# Shaping an antibody interface on elongation factor 1-beta

The target is elongation factor 1-beta from the archaeal class Thermoprotei, a nucleotide exchange factor in protein synthesis. The site is a stretch of beta sheet flanked by glutamate-bearing loops, and the binder is an antibody Fv.

Target sequence: MAKVLVSMKINPADENVDLDKLVQKIKEKLPKEYEVVKHEKTYVAFGLYALRLYVVMPEEFEGGTEQIEKFLTDMPEIASIDIDYVSRTEAFG

Starting design: VH: QVQLVQSGAEVKKPGSSVKVSCKASGGSSDVHDIHWVRQAPGQGLEYLGYILPIFDKTNYNEKFKGRVTITADKSTSTAYMELSSLRSEDTAVYYCARNRGDPKSGYLYYWGQGTMVTVSS VL: DVVMTQSPLSLPVTLGQPASISCRSSQSLLGSKGNNYLYWFQQRPGQSPRRLIYKASNRDSGVPDRFSGSGSGTDFTLKISRVEAEDVGVYYCMQDFEAPYTFGQGTKLEIK

Co-folded model of the target and the binder:
Amino acid sequence: MAKVLVSMKINPADENVDLDKLVQKIKEKLPKEYEVVKHEKTYVAFGLYALRLYVVMPEEFEGGTEQIEKFLTDMPEIASIDIDYVSRTEAFG
Amino acid sequence: QVQLVQSGAEVKKPGSSVKVSCKASGGSSDVHDIHWVRQAPGQGLEYLGYILPIFDKTNYNEKFKGRVTITADKSTSTAYMELSSLRSEDTAVYYCARNRGDPKSGYLYYWGQGTMVTVSS
Amino acid sequence: DVVMTQSPLSLPVTLGQPASISCRSSQSLLGSKGNNYLYWFQQRPGQSPRRLIYKASNRDSGVPDRFSGSGSGTDFTLKISRVEAEDVGVYYCMQDFEAPYTFGQGTKLEIK
């Protein structure tokens, strides 16, 4: 069954946010319908990094991207997110 | 906006291999499945398989067991389909296709122009 | 593999008259949320396929409203309310409910 792949850039609240710990916290608390399938750190400037997160969800899931956006933006470690891509895929399904 | 441009026609001998390219432009291609479909002359459409380039994940129609290999080069936004041990029955137009990019509309919305592969002795 | 069977395979139609193409699948294409994983494509002579209908009844952008899809489970229909000259070509149904994805044999629409 097909999934929707979402690619997003997560900007941490400040340079002191531990991005590895942030990824683990997201994985532990994310609603079950979402699955983090890849993450990477992206250099921004002056030693600052952002977190790129790739998440899949069921194609027919009612929460869509809106639920994960709200979940992430409510976290104090996160200043903002940008969703770059939304794609339908068979690869996880 | 999104365009899929395929490599040119090829004439091959039985037992050889062919590798068809599909270059995507007008959007990010590496987060979308690239599907391959063929059509023998005067015949219907037949699904070969797909790749999701960013994860290098593939799935193949078992009918082609071991003969089809789908790869991608993210730096050039190009997917490749290689079919080996060619037979005359593999003579067909080979298409690449992509989903539309929204979560609900399904597959095979954007199509390449097709690549004619002729297998003759 | 899911077998997709179209009828008729040849469909001569008078300009301005309706046309109807049937597609039957060997198993239900109905998902748990009520979506039917059935698609319709048009292939004009010498061209790549063009998707018309996704998930049984949803028209893609830019597809004329004279095209409509209906059906559920194993039985699906593509209708053209008034055939125009530009509608000449071969029409395929396809399922993506279960890999490998499979197509019907095609229905050749011609103006008589």
């Amino acid at each position: 069954m097909a999934k929707v792949l979402v690619s997003m850039k997560i900007n941490p609240a400040d340079e002191n946010v531990d991005l590895d710990k942030l990824v683990q916290k997201i994985k532990e608390k994310l609603p079950k319908e979402y699955e983090v399938v890849k993450h990477e750190k992206t250099y921004v400037a002056f030693g600052l990094y952002a977190l790129r997160l790739y998440v899949v969800m069921p194609e027919e899931f009612e929460g869509g991207t809106e639920q994960i956006e709200k979940f992430l933006t409510d976290m104090p470690e996160i200043a903002s997110i940008d969703i770059d891509y939304v794609s339908r895929t068979e690869a996880f399904g | 906006q999104v365009q899929l441009v395929q490599s040119g026609a090829e004439v091959k001998k039985p037992g050889s291999s062919v590798k068809v390219s599909c270059k995507a432009s007008g959007g990010s291609s590496d987060v979308h499945d690239i599907h391959w479909v063929r059509q023998a002359p005067g015949q219907g459409l037949e699904y070969l398989g797909y790749i999701l380039p960013i994860f290098d994940k593939t799935n193949y129609n078992e009918k082609f067991k071991g003969r089809v290999t789908i790869t991608a080069d993210k730096s050039t936004s190009t997917a490749y389909m290689e079919l080996s041990s060619l037979r005359s029955e593999d003579t067909a137009v080979y298409y690449c296709a992509r989903n539309r990019g929204d979560p609900k509309s399904g597959y095979l919305y954007y199509w390449g122009q097709g690549t004619m592969v002729t297998v003759s002795s | 593999d899911v077998v997709m069977t179209q009828s008729p395979l040849s469909l001569p139609v008078t300009l301005g008259q309706p046309a109807s193409i049937s597609c039957r699948s060997s198993q239900s294409l109905l998902g748990s949320k009520g979506n039917n994983y059935l698609y319709w494509f048009q292939q004009r002579p010498g061209q790549s396929p063009r998707r018309l209908i996704y998930k049984a009844s949803n028209r893609d952008s830019g597809v004329p409203d004279r095209f409509s899809g209906s059906g559920s489970g194993t039985d699906f229909t593509l209708k053209i309310s008034r055939v125009e000259a530009e509608d000449v070509g071969v029409y395929y149904c396809m399922q993506d409910f279960e890999a490998p994805y499979t197509f019907g044999q095609g229905t050749k629409l011609e103006i008589k």

Every effect reported here rests on a computed assessment of a predicted structure, and nothing is measured. Numbering runs sequentially along each chain. Binder residues carry VH or VL, and residues without a chain label belong to the target.

In the starting model, VH covers the strand from Tyr85 to Thr89 and a largely hydrophobic patch around Leu5, Tyr54 and Phe92. VL meets Glu59 and Glu60, and both chains reach Arg88 and Glu90. Each candidate is made from, and compared with, the best design so far, called the parent.

## From Tyr85 to Glu90

Taken alone, VH His32Leu in CDR-H1 is predicted to bind about as tightly as the parent. The histidine hydrogen-bonds to Ser87, whereas the leucine lies against Leu5, Ser7, Tyr54, Tyr85 and Ser87. The pose shifts, and VH Asp33 leaves Thr89 for Tyr85. New packing may offset lost polar contacts, and the parent stays.

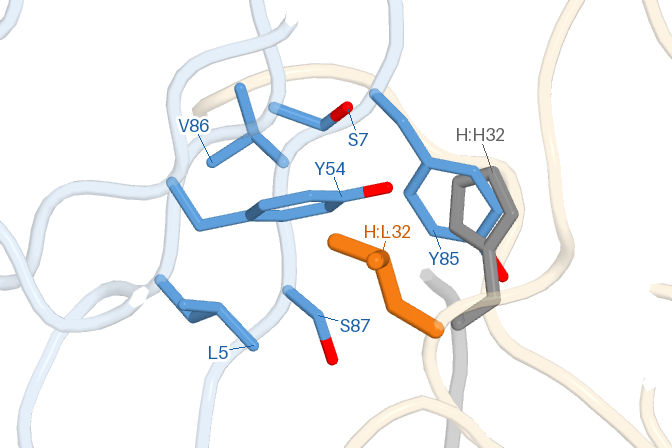
VH His32Leu near Leu5, Tyr54, Tyr85 and Ser87, with the old binder laid onto the new pose, the old side chain gray, the new one orange and target residues blue. Each close-up shows one of several predicted models, with close polar atoms joined by dashes; the text follows the consensus of the predictions, so the two can differ.

The predicted effect of VH Ser28Val + VH Asp33Ser on binding is a large reduction. In the parent, VH Ser28 rests on Tyr85, while VH Asp33 hydrogen-bonds to Thr89 and the Glu90 backbone. The candidate cannot be placed reliably on the target, so its contacts are unknown and neither edit can be singled out.

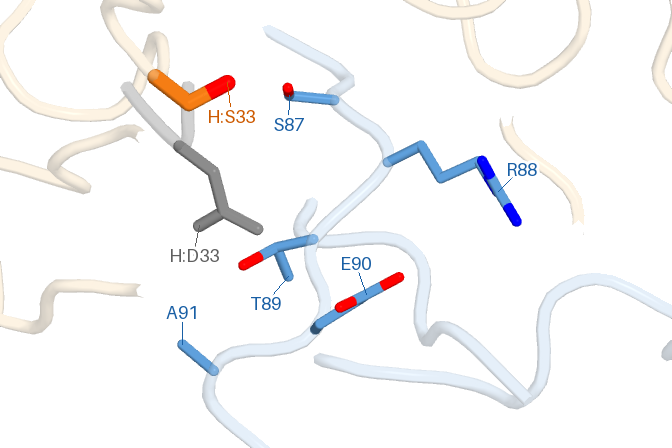
VH Asp33Ser, shown with the target stretch from Ser87 to Ala91.

For VL Tyr101Leu in CDR-L3, modelled binding strength shrinks sharply. The tyrosine both lies against Glu90 and hydrogen-bonds to it. No trustworthy pose emerges with leucine, but since this is a single edit, the hydroxyl, the ring or both probably matter.

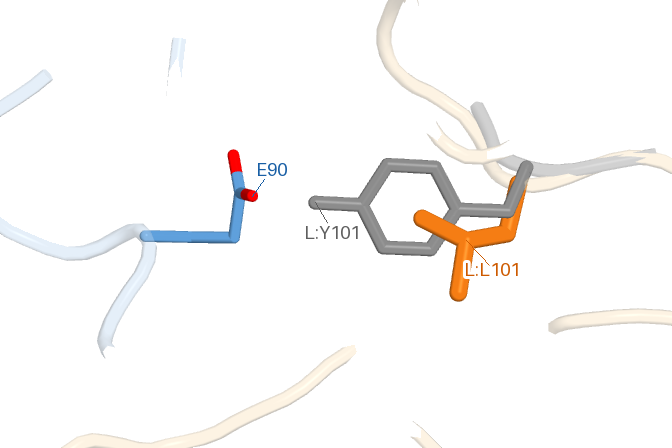
VL Tyr101Leu beside Glu90, with the variant laid onto the parent's pose.

## Lys38, Arg88 and their neighbours

The VH Ile54Leu + VL Ala99Leu candidate is expected to bind more tightly than the parent. In CDR-H2, VH Leu54 keeps the contact with Tyr54 and also reaches Lys38. In CDR-L3, VL Leu99 meets Glu90, where alanine has no steady partner. Charged side chains have hydrocarbon stems that leucine can cover, which may explain the gain, though the two contributions cannot be separated. Both edits are carried forward.

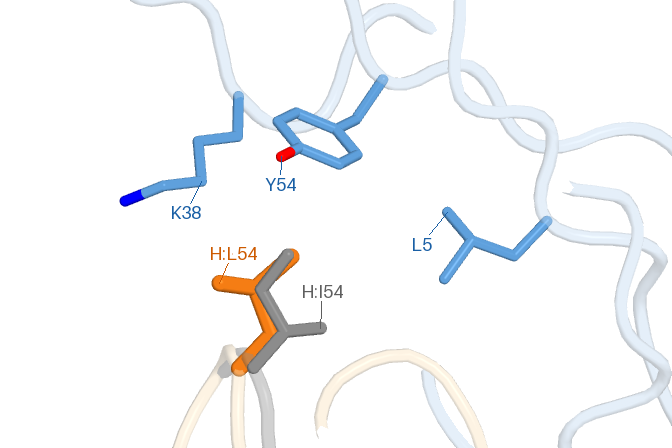
VH Ile54Leu with Leu5, Lys38 and Tyr54.

The computed effect of VH Tyr107Ser in CDR-H3 is a large improvement in binding. The tyrosine hydrogen-bonds to Glu59 and presses against Arg88, while the serine only grazes Arg88. Lost contacts do not explain a gain, but one possibility is that the ring crowds the arginine. This candidate becomes the parent.

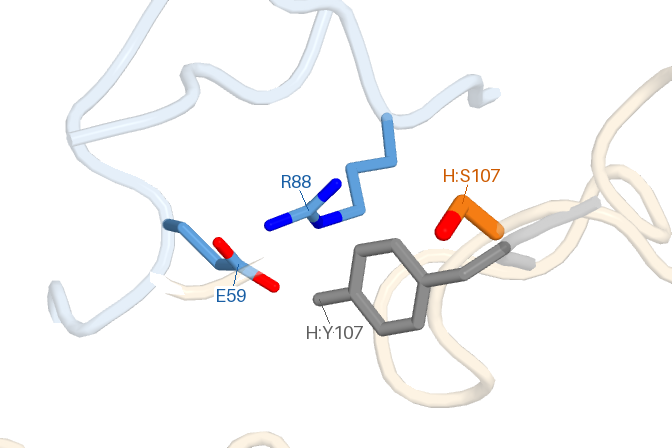
VH Tyr107Ser with Glu59 and Arg88.

## The acidic loops

With VH Asp33Leu + VH Leu54Lys, predicted binding weakens greatly. VH Leu33 touches Thr89 and Glu90 but cannot form the aspartate's hydrogen bonds. VH Lys54 retains contact with Lys38 and Tyr54 and adds a salt bridge to Glu40. A bulky nonpolar group among polar partners may be costly, as may a charge near Lys38. Either way, a new salt bridge does not guarantee a better design.

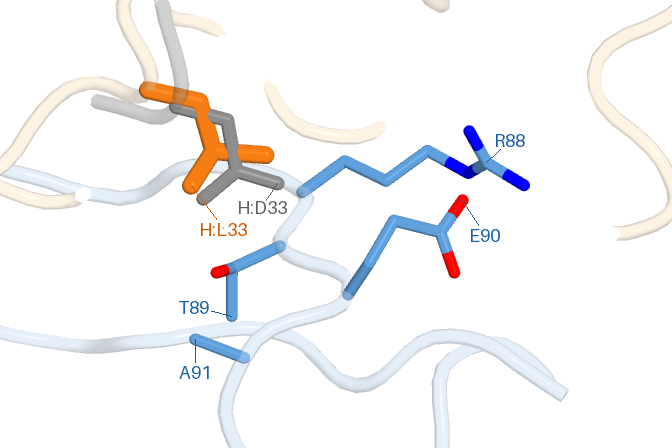
VH Asp33Leu with Arg88, Thr89, Glu90 and Ala91.

The CDR-L1 pair VL Asn35Val + VL Tyr37Asn is predicted to bind about as well as the parent. VL Tyr37 contacts Met1, Glu59 and Glu60, hydrogen-bonding to the last, and the shorter asparagine holds none of these. VL Val35, however, settles against Glu60, which its predecessor hardly reaches. The changes may cancel, and the pair is not kept.

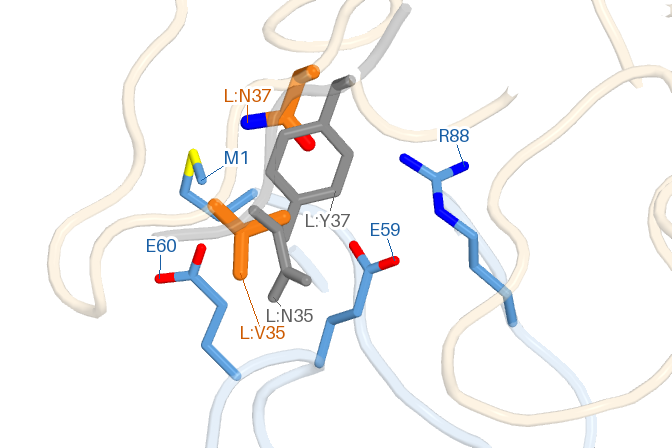
VL Asn35Val + VL Tyr37Asn with Met1, Glu59, Glu60 and Arg88.

The modelled effect of VH Tyr50His in CDR-H2 is neutral. Histidine stays against Glu90 but gives up Ala91, including a hydrogen bond to its backbone. Nearby, VH Asn59 gains a bond to the Glu90 backbone, perhaps in compensation. The parent keeps its tyrosine.

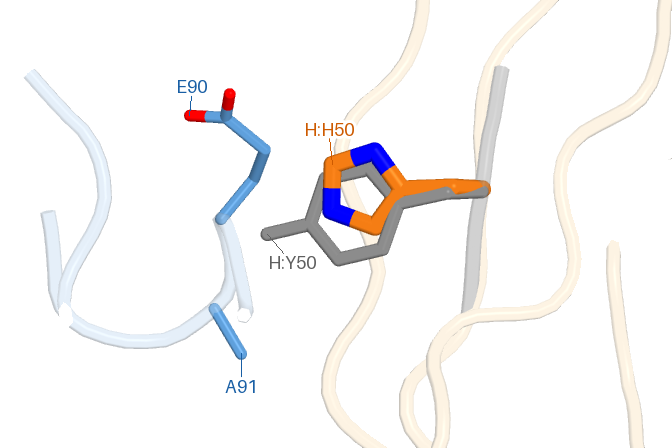
VH Tyr50His beside Glu90 and Ala91.

For VH Asp33Arg + VL Tyr101Arg, expected binding strength falls steeply. The parent's aspartate bonds to Thr89 and the Glu90 backbone, and its tyrosine to Arg88 and Glu90. Arginines might seem suited to a glutamate, but two long cations would also lie near Arg88. That explanation is tentative, because the candidate has no dependable pose.

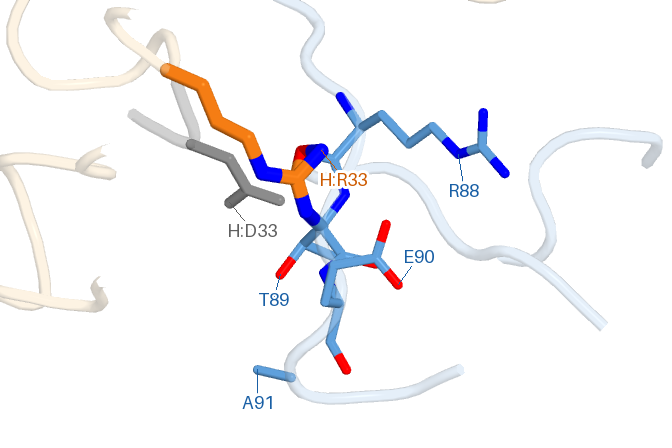
VH Asp33Arg, shown with Arg88 through Ala91.

## The Val86 strand and the Glu60 loop

The VH His32Ser + VH Gly101Asn candidate is predicted to bind more tightly than the parent. VH Ser32 hydrogen-bonds to Tyr85, where histidine bonds to Ser87. In CDR-H3, the glycine only brushes Val86, but VH Asn101 bonds to the backbones of Asp84 and Val86 and rests on Tyr85.

Its neighbours also engage through their own backbones, VH Arg100 with Ser87 and VH Asp102 with the Val86 backbone, although VH Val31 and VH Asn99 lose bonds to Ser87. The pair seems to fit CDR-H3 more closely along the strand. Both edits enter the parent, and neither can take sole credit.

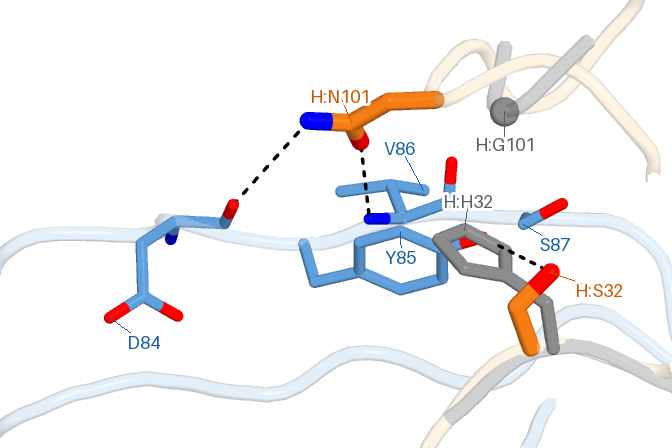
VH His32Ser + VH Gly101Asn along Asp84, Tyr85, Val86 and Ser87.

The computed effect of VL Tyr37Lys + VL Tyr101Arg is a large loss of binding. The tyrosines' hydrogen bonds give way to salt bridges, from VL Lys37 to Glu59 and Glu60 and from VL Arg101 to Glu90. Yet both new charges sit close to Arg88. Repulsion, together with the loss of the rings, plausibly outweighs the attraction to the glutamates.

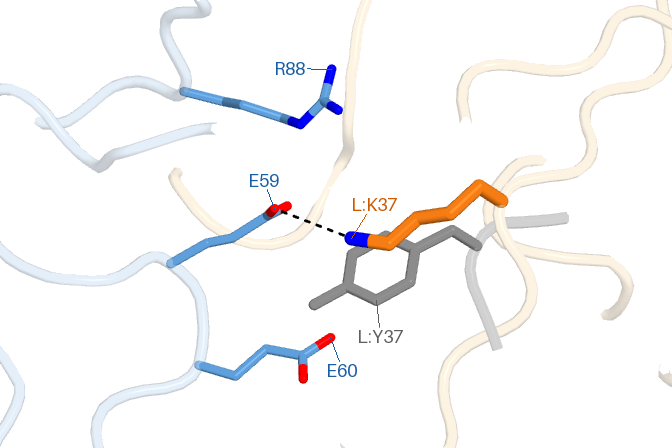
VL Tyr37Lys with Glu59, Glu60 and Arg88.

For VH Ser107Thr + VL Ser32Trp, predicted binding strength persists. In the current parent VH Ser107 hydrogen-bonds to Arg88, which threonine merely skims. VL Trp32 loses the serine's side-chain bond to Glu60 but keeps the backbone one. Neither serine's hydrogen bond appears essential, and the parent is unchanged.

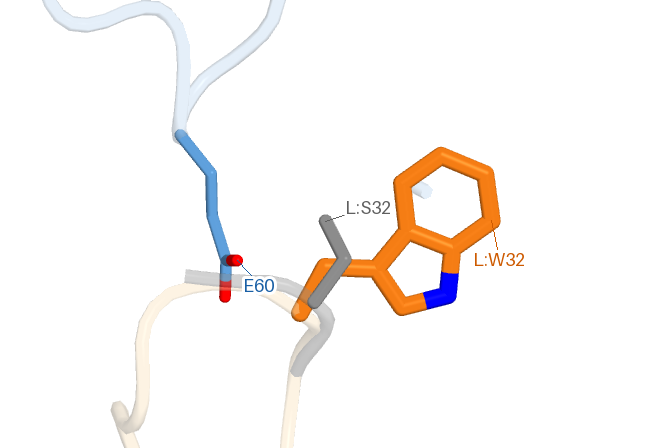
VL Ser32Trp beside Glu60.

The VH Ser28Thr + VH Arg100Gln candidate is expected to bind much as the parent does. VH Thr28 reaches Tyr85, where the serine now has no lasting contact. VH Gln100 preserves the bond to Ser87, understandably, since it comes from the binder's backbone. These edits are set aside.

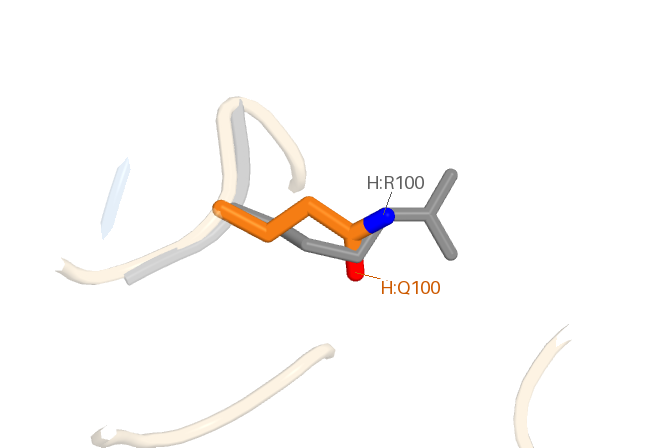
VH Arg100Gln, with no target residue close enough to be drawn.

The modelled effect of VH Ser32His + VH Asp33Ala is neutral. The histidine trades Tyr85 for Ser87, and the alanine gives up the bonds to Thr89 and Glu90, retaining only a faint touch on Ser87. The parent stays, but the result shows that VH Asp33 is dispensable in at least this setting. The contacts do not explain why this pair is tolerated when the earlier pair containing VH Ser33 is not.

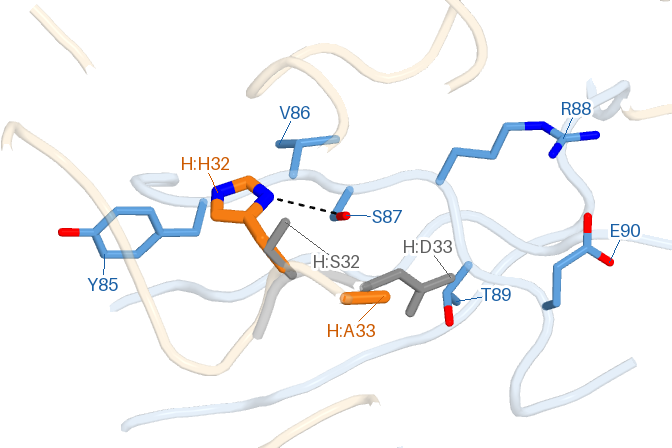
VH Ser32His + VH Asp33Ala along Tyr85 through Glu90.

With VH Gly106Tyr in CDR-H3, computed binding strength shrinks. Glycine scarcely meets Glu59 and Arg88, while tyrosine lies against both. As at VH position 107, a ring beside this charged pair seems unwelcome, though the loop may also need glycine's flexibility.

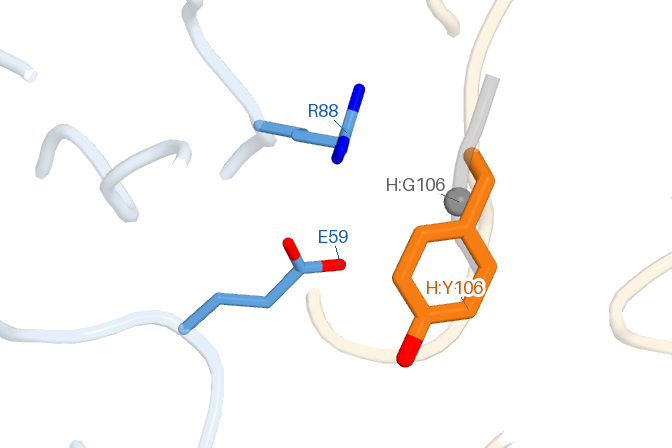
VH Gly106Tyr with Glu59 and Arg88.

## The patch around Leu5 and Phe92

The VH Phe55Tyr + VH Asp102Met candidate is predicted to bind far less tightly than the parent. In CDR-H2, the phenylalanine nestles among Leu5, Val37, Lys38, Tyr54 and Phe92. Tyrosine gains a bond to the Val37 backbone but leaves Leu5 and Tyr54, while VH Met102 keeps the backbone bond to Val86. The hydroxyl may draw the ring out of place, but the methionine could also be responsible.

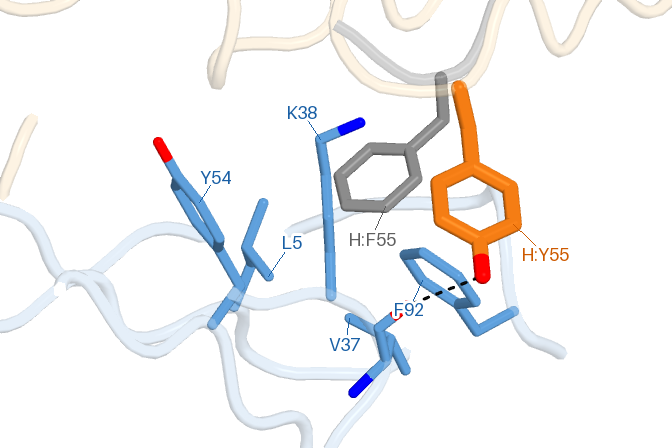
VH Phe55Tyr with Leu5, Val37, Lys38, Tyr54 and Phe92.

The expected effect of VH Phe55Val + VH Pro103Ala on binding is neutral. Valine retains only Phe92 among the ring's partners, and alanine keeps the proline's contact with Val4 but loses Val86. A new bond from the VH Leu54 backbone to Lys38 may help, though it hardly accounts for so much lost packing being tolerated. Lost packing alone is therefore unlikely to explain the previous candidate. The parent stays.

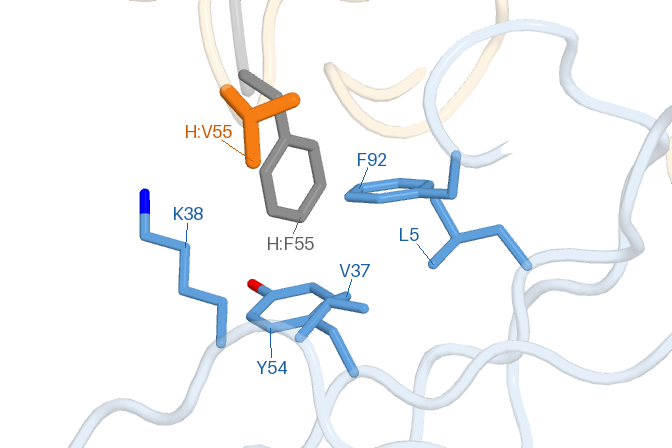
VH Phe55Val with Leu5, Val37, Lys38, Tyr54 and Phe92.

## The whole interface

The best design in the series carries VH His32Ser + VH Ile54Leu + VH Gly101Asn + VH Tyr107Ser + VL Ala99Leu. Its interface is modelled with confidence, and its predicted binding is far better than that of the start.

Final design: VH: QVQLVQSGAEVKKPGSSVKVSCKASGGSSDVSDIHWVRQAPGQGLEYLGYILPLFDKTNYNEKFKGRVTITADKSTSTAYMELSSLRSEDTAVYYCARNRNDPKSGSLYYWGQGTMVTVSS VL: DVVMTQSPLSLPVTLGQPASISCRSSQSLLGSKGNNYLYWFQQRPGQSPRRLIYKASNRDSGVPDRFSGSGSGTDFTLKISRVEAEDVGVYYCMQDFELPYTFGQGTKLEIK

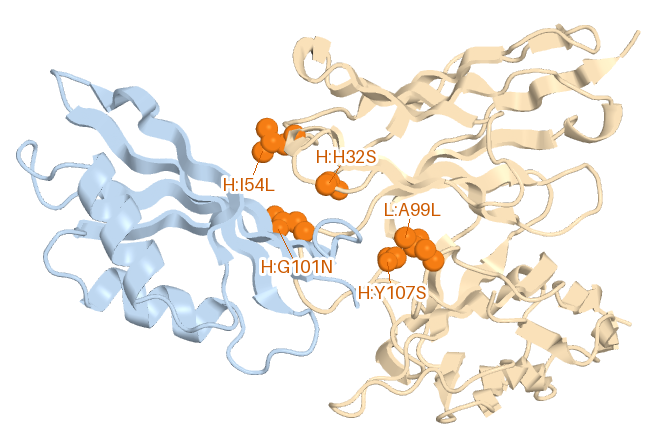
The final complex, with the target pale blue, the binder pale orange and side chains that differ from the start as orange spheres.

The predictions favor a binder that follows the Asp84 to Arg88 strand with hydrogen bonds, many involving backbone atoms. VH positions 99 to 102 supply these, with the small polar pair VH Ser32 and VH Asn101 preferred. Leucines at VH 54 and VL 99 are favored together, against Lys38 and Tyr54 on one side and Glu90 on the other. The clearest single-position preferences are tyrosine at VL 101, which bonds to Arg88 and Glu90, and small residues at VH 106 and 107, beside Arg88.

Aspartate at VH 33 and phenylalanine at VH 55 are sound choices, although alanine and valine, respectively, are tolerated in paired edits. CDR-L1 holds the Glu60 loop while accepting some variation. The predictions argue against tyrosine at VH 106 or 107 and, on the evidence of paired edits only, against added positive charge near Arg88, bulky residues at VH 33 and tyrosine at VH 55.